# A minibinder against dihydroanticapsin 7-dehydrogenase

The surface that the binder covered on dihydroanticapsin 7-dehydrogenase, an enzyme from Gammaproteobacteria, was built largely from loops. Aromatic and aliphatic side chains lay among exposed backbone groups, with short helices and a few charges alongside. Every structure and outcome described here was computed, and none was measured.

Target sequence: MPEDFDFSGKTVLVTGGAQGIGRAIVEVFALRGARVMIADLRLTQAQALAEDLTARACQVEAVDIDLADATAVFKLVKGIERDWGRLDILIHNAGYFPLTPFVEITPSILDRTLAVNLSALFWLTQAALPMFQRQGSGCVLVTSSVTGPRVAYPGLSHYAASKAGVNGFIRNAALELAGYQVRVNGVEPGMIATPAMDNLGDDQVNGDIASRVPLGRLGTAEDIAGAMLFLASDLAAYITGQTIVVDGGSTLPEV

Starting binder, 63 residues: MIYKLDENVSAINPGGRDSPPVIFLFEHKGKKVLADMLNVSKLSDEERDIFLRAVKHFNADLQ

Co-folded model of the target and the binder:
């Protein structure tokens, strides 16, 4: 049924889709029938993922992009319109967060952080809007974070500002774009482990990490991708302007 | 991600490049150390140096 997790006939753009959370997002949509464009600075990794999924009968393509380049962002989305004719789901997942103590923040680091994490979301959404209007539908999803909107971490003042800004965009863009039948939502991940975590530690290391999270483990990229899949589905048709915290409960305890 | 910092020291970032917080696991003098920005002030000078060198690799890897 179209209202289930079947995305046949849907087109999806995922920024930062070459690895990690972005890779999991690409995979869950592609394996459910979506046509997916991976936009990532890491072209070799993005192409390898597209080839793997194509060998599994999925429709996945890759393009390299520096999301700090607004002209490149508009060209990317115009290319999707030219080649595919529609864009149903736009997922801005790319993020830039060099760990930088506050006193060492430079204009270059701050500008690139804001450009990739926040400004690119404006340009992607603006560029997609003509297709959304013509379609009478659209879905914009953003990977935000608990860092910024909810909590803080030393060395990430630039990142936290960008992600708090993303939540502001989500609320305001949802309100302004609702008349075009466009929903705008986000996911706020907590700490997400790579597969390498399974090979790191003994029981003591795993116990220390588990004690930081009420659900007793770090999240996985699939935990985030599942929330994205739900927010993109017809089951979320009345949800706009919202973020879902996916952190295993880590931000709930009083410190 | 595993970063080889010198012939005897490697640091593992279990969170990868997906999301903060940025933490590293390494061995130093036969002890496993979990280092992050929240405990950096409690690390020995040698442990802090290992952590900061790992951060340089992580930041360079984000390019």
């Amino acid at each position: 049924m179209p209202e289930d997790f079947d995305f046949s006939g849907k087109t999806v753009l995922v920024t930062g889709g070459a690895q990690g959370i972005g890779r999991a997002i690409v995979e869950v949509f592609a394996l459910r029938g979506a046509r997916v464009m991976i936009a990532d600075l890491r072209l070799t990794q993005a192409q390898a993922l597209a080839e793997d999924l194509t060998a599994r009968a999925c429709q996945v393509e890759a393009v390299d992009i520096d999301l700090a380049d607004a002209t490149a962002v508009f060209k990317l989305v115009k290319g999707i319109e030219r080649d595919w004719g529609r864009l149903d789901i736009l997922i801005h997942n790319a993020g830039y967060f060099p760990l930088t103590p506050f006193v060492e923040i430079t204009p270059s680091i701050l500008d690139r952080t804001l450009a990739v994490n926040l400004s690119a979301l404006f340009w992607l959404t603006q560029a997609a809007l003509p297709m959304f209007q013509r379609q009478g539908s659209g879905c914009v999803l953003v990977t935000s974070s608990v860092t910024g909107p909810r909590v803080a971490y030393p060395g990430l003042s630039h990142y936290a500002a960008s992600k708090a800004g993303v939540n502001g965009f989500i609320r305001n863009a949802a309100l302004e774009l609702a008349g075009y039948q466009v929903r705008v939502n986000g996911v706020e991940p907590g700490m997400i482990a790579t597969p390498a975590m399974d090979n790191l530690g003994d029981d003591q290391v795993n116990g220390d990490i588990a004690s930081r999270v009420p659900l007793g483990r770090l999240g996985t990229a699939e935990d985030i991708a599942g929330a994205m899949l739900f927010l993109a589905s017809d089951l979320a048709a009345y949800i706009t302007g919202q973020t879902i915290v996916v952190d295993g409960g880590s931000t709930l305890p009083e410190v | 991600m595993i970063y080889k910092l010198d012939e005897n020291v490697s640091a593992i970032n279990p969170g990868g490049r997906d999301s903060p917080p940025v933490i590293f696991l390494f061995e130093h003098k036969g002890k496993k150390v979990l280092a992050d920005m929240l405990n950096v002030s409690k690390l020995s000078d040698e442990e802090r140096d290992i952590f900061l060198r790992a951060v340089k690799h992580f930041n360079a890897d984000l390019q």

In the starting model, the binder's second strand ran along target T194, and its loop at positions 17–22 reached target I21, F97 and Y153. The binder's helix and tail lay against target residues 96–99. Each trial made several changes to the running best and was compared with it.

## The second strand and the helix

Trial 1 combined P14V, G15A and R17Q, and predicted binding was stronger. Binder V14 kept the backbone pairing with target T194 and the nonpolar contacts with target M197 and L200, while A15 only grazed the surface. Binder R17 had hydrogen-bonded to target Q19 but sat near the like charge of target R42; Q17 rested against target T194 instead. Relief of that repulsion may have helped. All three changes were carried forward.

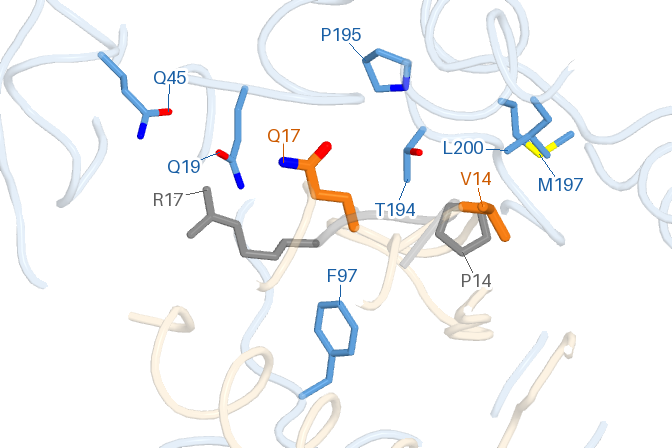
P14V and R17Q near target Q19, T194, M197 and L200, with old side chains gray, new ones orange and target residues blue. The close-ups each come from a single predicted structure, whose polar contacts are dashed; the description keeps to bonds found in a majority of the models.

In trial 2, I12Y with V14P underperformed in silico. Binder Y12 gained hydrogen bonds to the backbone of target A196 and M197, but position 14 lost its hold on target M197 and L200. Backbone bonds from binder N13 to target T194 and binder G16 to target I192 also disappeared, suggesting a poorly seated strand. Neither change was kept.

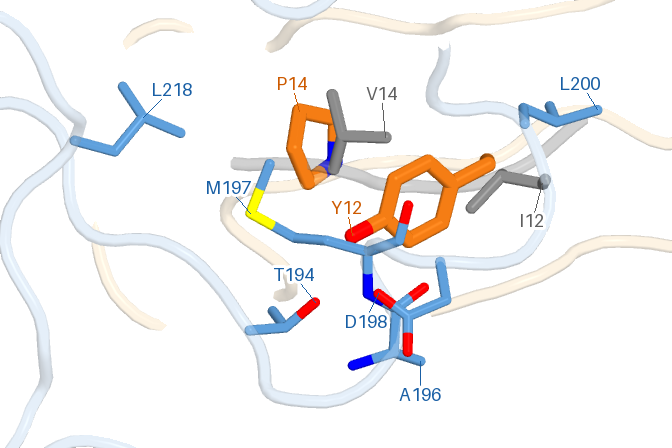
V14P and I12Y beside target T194, A196, M197 and L200.

Trial 3 introduced F58L and N59Y, and predicted affinity fell sharply. Binder F58 had lain against target F97, while N59 touched target P98 and hydrogen-bonded to the backbone of target L99. The variant could not be placed reliably, so its new contacts were unknown, and it was discarded.

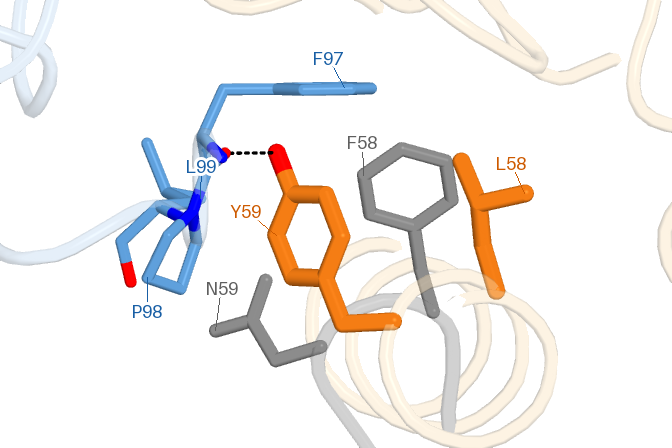
N59Y and F58L with target F97, P98 and L99.

N13H, A15I and P21L, in trial 4, were predicted to be strongly deleterious and were dropped. Binder H13 added contact with target T194, I15 reached target M191, I209 and L218, and L21 kept the proline's partners. Binder V22 lost target F97, but the contacts did not explain so large a fall. Crowding at position 15 or a less rigid loop were possible causes.

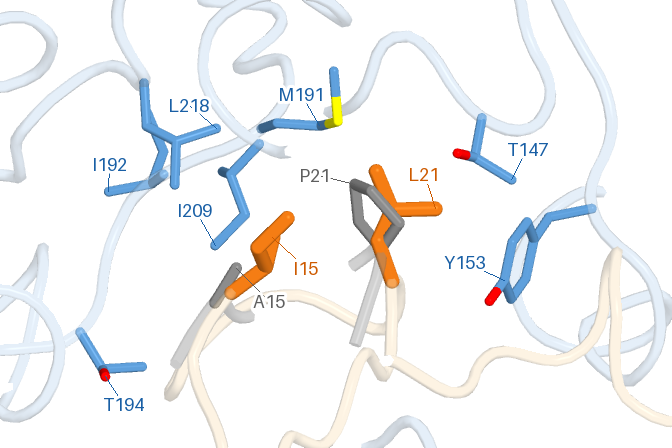
A15I and P21L among target Y153, M191, I209 and L218.

## The tail and the central loop

Trial 5 paired N13L with L62Q and outperformed the running best in silico. Binder L13 kept its backbone bond to target T194 and added side-chain contact there. Binder Q62 still lay along target Y96, F97 and P98, and now hydrogen-bonded to the F97 backbone. Glutamine can offer both a nonpolar stem and a polar tip, which may suit this site. Both changes were retained.

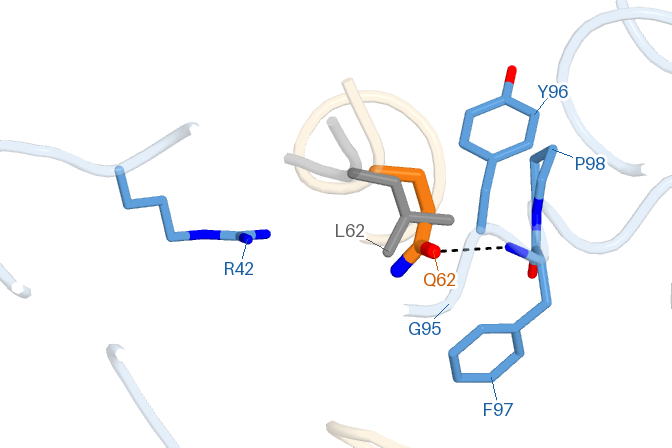
L62Q against target Y96, F97 and P98.

With D18L and P20H in trial 6, predicted binding was much weaker. Binder D18 had nestled against target G20 and I21, hydrogen-bonding to the I21 backbone; L18 moved toward target N93, G95 and F97. Binder H20 bonded to target T147 and touched target Y153, but gave up the proline's contacts with target F97, L156 and Y159. The loop had apparently shifted, and the pair was rejected.

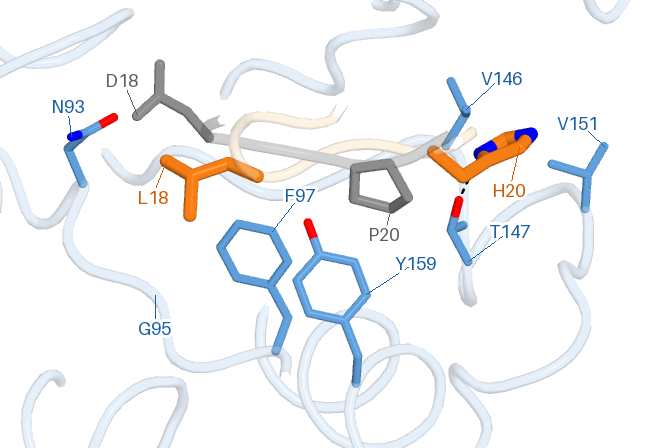
P20H and D18L near target N93, F97, T147 and Y159.

Trial 7, Q17V with K32L, was predicted to be neutral. Binder V17 settled against target T194, where the glutamine had by then made only glancing contact. Binder L32 stayed beside target D202 and V205 without the lysine's salt bridge to D202. That bridge was either worth little or offset by gains elsewhere. The running best stood.

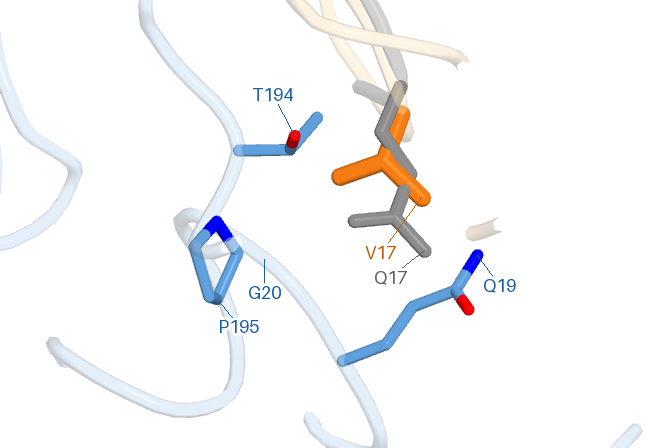
Q17V near target Q19, T194 and P195.

## The sheet and the flanking loops

Predicted affinity fell when trial 8 made L34R and Q62N. Binder L34 had touched target V205 and I209; arginine kept only I209 and brought a positive charge close to target R212. Binder N62, a methylene shorter than glutamine, lost the bond to the target F97 backbone and hardly reached the surface. Either could have been costly, and neither was kept.

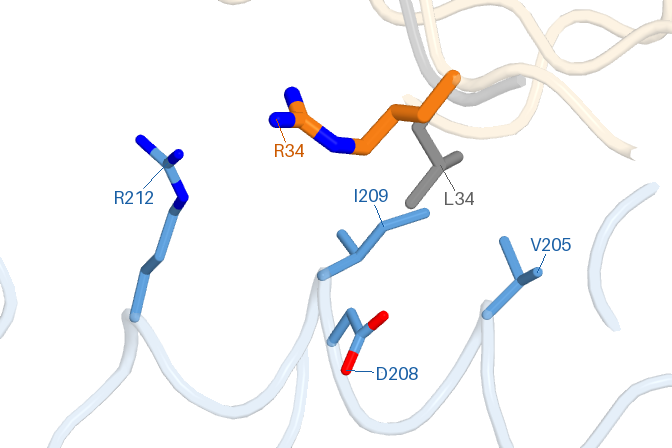
L34R beside target V205, I209 and R212.

Trial 9 brought together D18N, L38F and F58Y, which were predicted to be deleterious. Binder N18 and F38 reproduced their predecessors' contacts. Binder Y58 kept target F97 but lost target L99, and binder G16 lost its backbone bond to target I192. These modest differences did not single out a cause, and the set was abandoned.

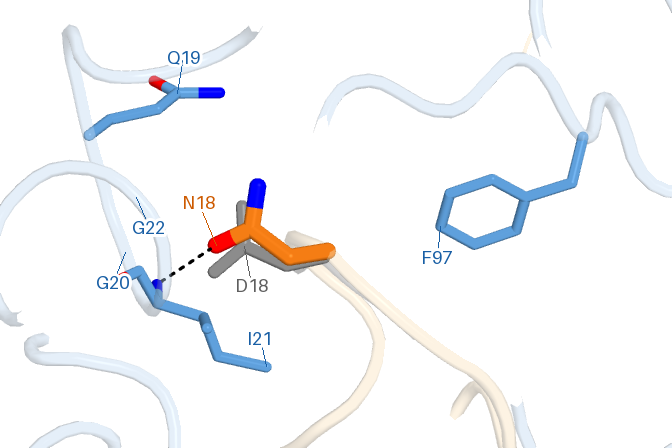
D18N beside target G20, I21 and G22.

In trial 10, V22P and L25V were introduced, and predicted affinity rose. Binder V25 still met target L200 and V205. Binder P22 only brushed target L99 and Y153, giving up the valine's backbone bond to Y153. Elsewhere, binder I12 gained target A196 and binder Q17 bonded to target Q19, while binder K32 lost its bridge to target D202. Proline may have stiffened the loop, or the smaller valine may have let the sheet settle. This design became the running best.

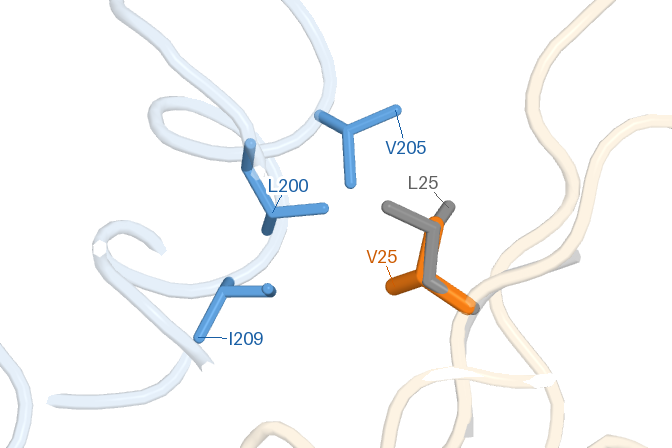
L25V facing target L200, V205 and I209.

The I2M and V14D variant of trial 11 underperformed in silico and was set aside. Binder position 2 had little contact with the target in either form. Binder D14 kept its backbone pairing with target T194 but traded contacts with target M197 and L200 for a hydrogen bond to target N199. A carboxylate is costly to shield from water, and probably suited this nonpolar patch poorly.

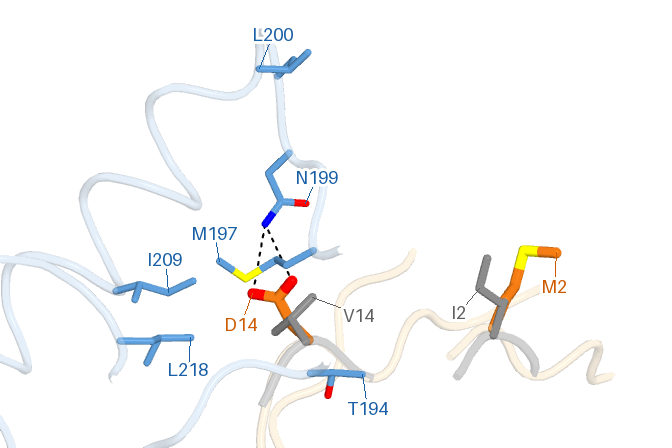
V14D and I2M with target T194, M197, N199 and L200.

Trial 12 tested N59I and Q62Y, and predicted binding was far weaker. Binder I59 still touched target P98 and L99, and Y62 touched target F97 but no longer Y96 or P98. Both amide side chains had hydrogen-bonded to the backbone of this target loop, and neither replacement did, a plausible reason for the loss. The changes were not retained.

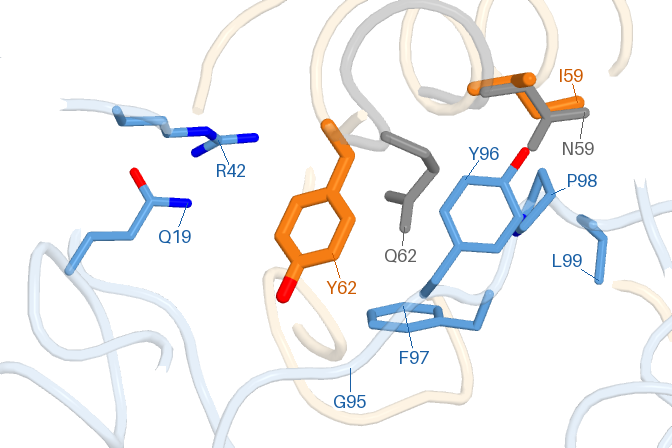
Q62Y and N59I along target Y96, F97, P98 and L99.

I12M and K32S, in trial 13, left predicted affinity about the same and were not adopted. Binder M12 added target L200 to its contact with target A196. Binder S32 exchanged the lysine's links to target L200, D203 and V205 for a hydrogen bond to target D202. As in trial 7, a positive charge here appeared dispensable.

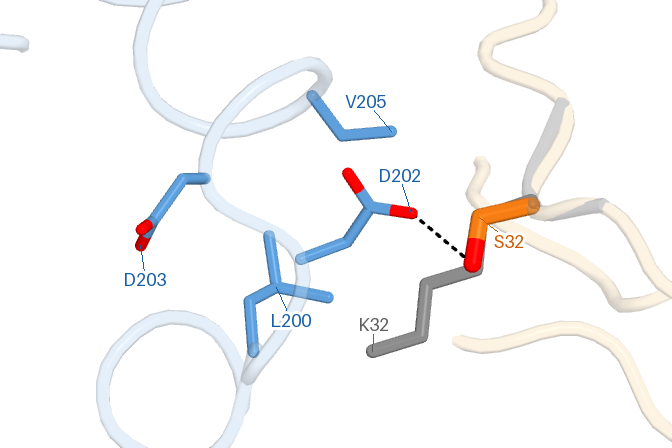
K32S near target L200, D202, D203 and V205.

## The central loop and its neighbors

For Q17P and V25A in trial 14, predicted binding was weaker. Binder P17 leaned against target T194 but could not replace the glutamine's hydrogen bond to target Q19. Binder A25 reached target L200 but no longer V205, suggesting that alanine was too small to span the patch. The running best was unchanged.

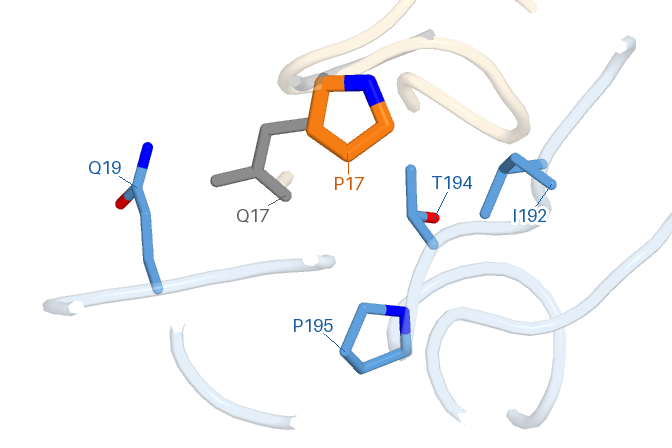
Q17P near target Q19, T194 and P195.

Trial 15 applied D18E and P21R, and predicted affinity dropped steeply. Binder E18 formed a salt bridge with target R42 and a hydrogen bond to target Q19, but lost the aspartate's bond to the target I21 backbone. Binder R21 kept target Y153 and added target M191. The gains apparently failed to offset the lost bond, the lost proline or both, so the pair was discarded.

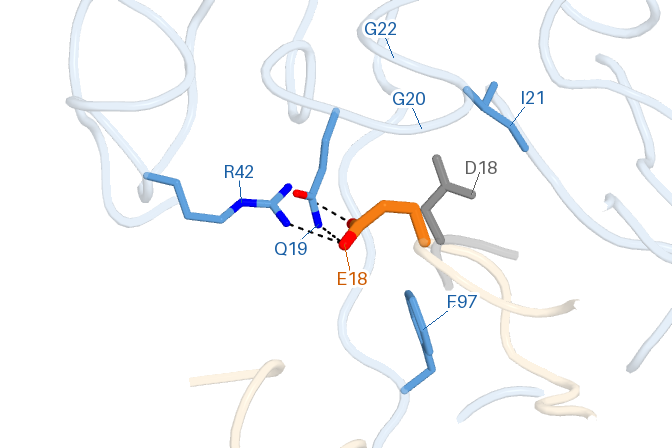
D18E among target Q19, G20, I21 and R42.

The combination of L13W, S19E and K32H in trial 16 underperformed badly in silico and was dropped. Binder W13 kept the leucine's contacts with target T194, and H32 turned to target D202, much as serine had. Binder S19 had made only light contact, whereas E19 pressed against target P189 and bonded to target Y159. Forcing a larger, charged group into that space may have been expensive.

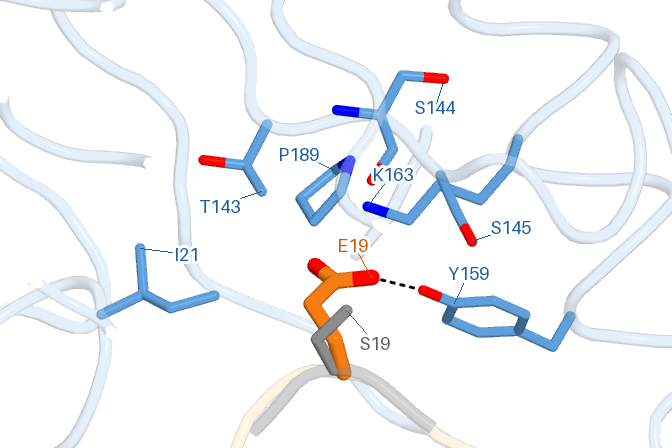
S19E among target I21, Y159, K163 and P189.

Trial 17 made V14T, D18V and V25I, a set predicted to be highly deleterious. Binder T14 and I25 each lost contact with target L200. Binder V18 stayed by target G20 and I21 but lacked the hydrogen bond to the I21 backbone, and binder G16 lost its bond to target I192. The damage may have been spread across these sites. None of the changes was kept.

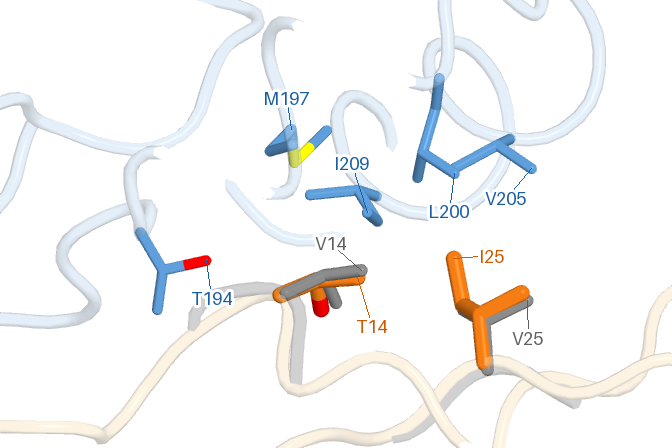
V14T and V25I with target T194, M197, L200 and V205.

In trial 18, L13Q, P22K and Q62V together gave much weaker predicted binding and were rejected. Binder Q13 preserved the contacts with target T194. Binder K22 bonded to target T147 and Y153, but its neighbor P21 shifted from target Y153 to L99. Binder V62 lost target F97, including the backbone bond. A rearranged loop and a looser tail were both plausible explanations.

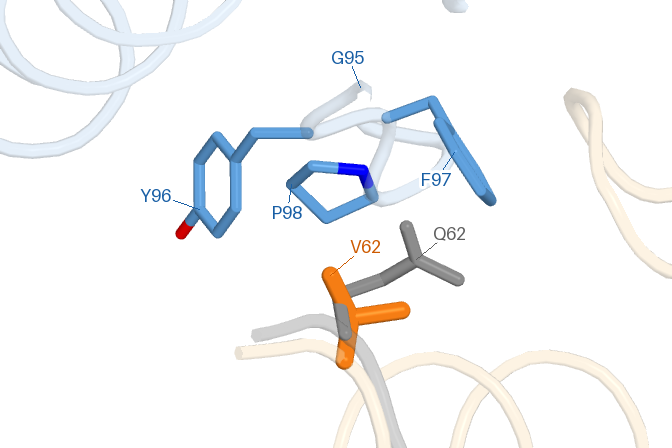
Q62V beside target Y96, F97 and P98.

## What the target wanted from a binder

The overall best was the design from trial 10, carrying N13L, P14V, G15A, R17Q, V22P, L25V and L62Q. Its predicted binding was far stronger than that of the start, and its interface was modelled with confidence.

Final binder: MIYKLDENVSAILVAGQDSPPPIFVFEHKGKKVLADMLNVSKLSDEERDIFLRAVKHFNADQQ

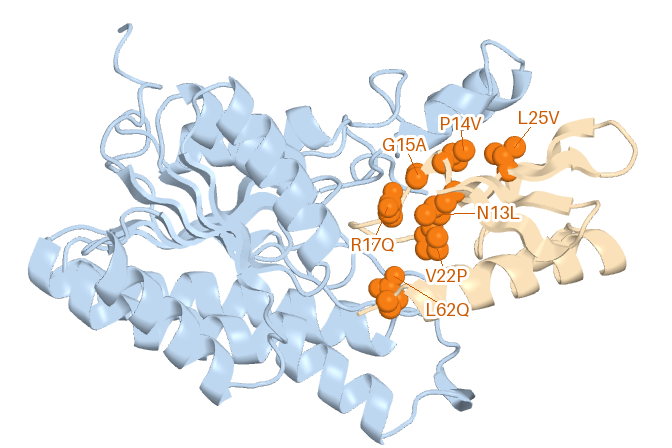
The final complex, with the target pale blue, the binder pale orange and side chains that differ from the start as orange spheres.

Because changes always came in groups, preferences at single positions remained inferences. The predictions favored a binder strand whose residues 13, 14 and 16 bonded through their backbone to target T194 and I192. They favored valine at binder positions 14 and 25, with leucine at 34, to cover the target's nonpolar M197, L200, V205 and I209.

In the binder's central loop, the favored pattern was an uncharged residue at 17, aspartate at 18 against the target I21 backbone, a small residue at 19 and prolines at 20–22. At the other end, it was binder F58 against target F97, with the amides of N59 and Q62 reaching the backbone of target L99 and F97. Binder M37 and L38 covered target Y153 and P154, and binder D36 paired with target R212, although positions 36 and 37 were never varied. Binder position 32 appeared tolerant.

The predictions argued against positive charge near target R42 or R212, polar groups at binder position 14, and extra bulk at binder positions 15 and 18–21. Above all, they disfavored giving up hydrogen bonds from binder residues 18, 59 and 62 to the target's backbone, even in exchange for new side-chain contacts.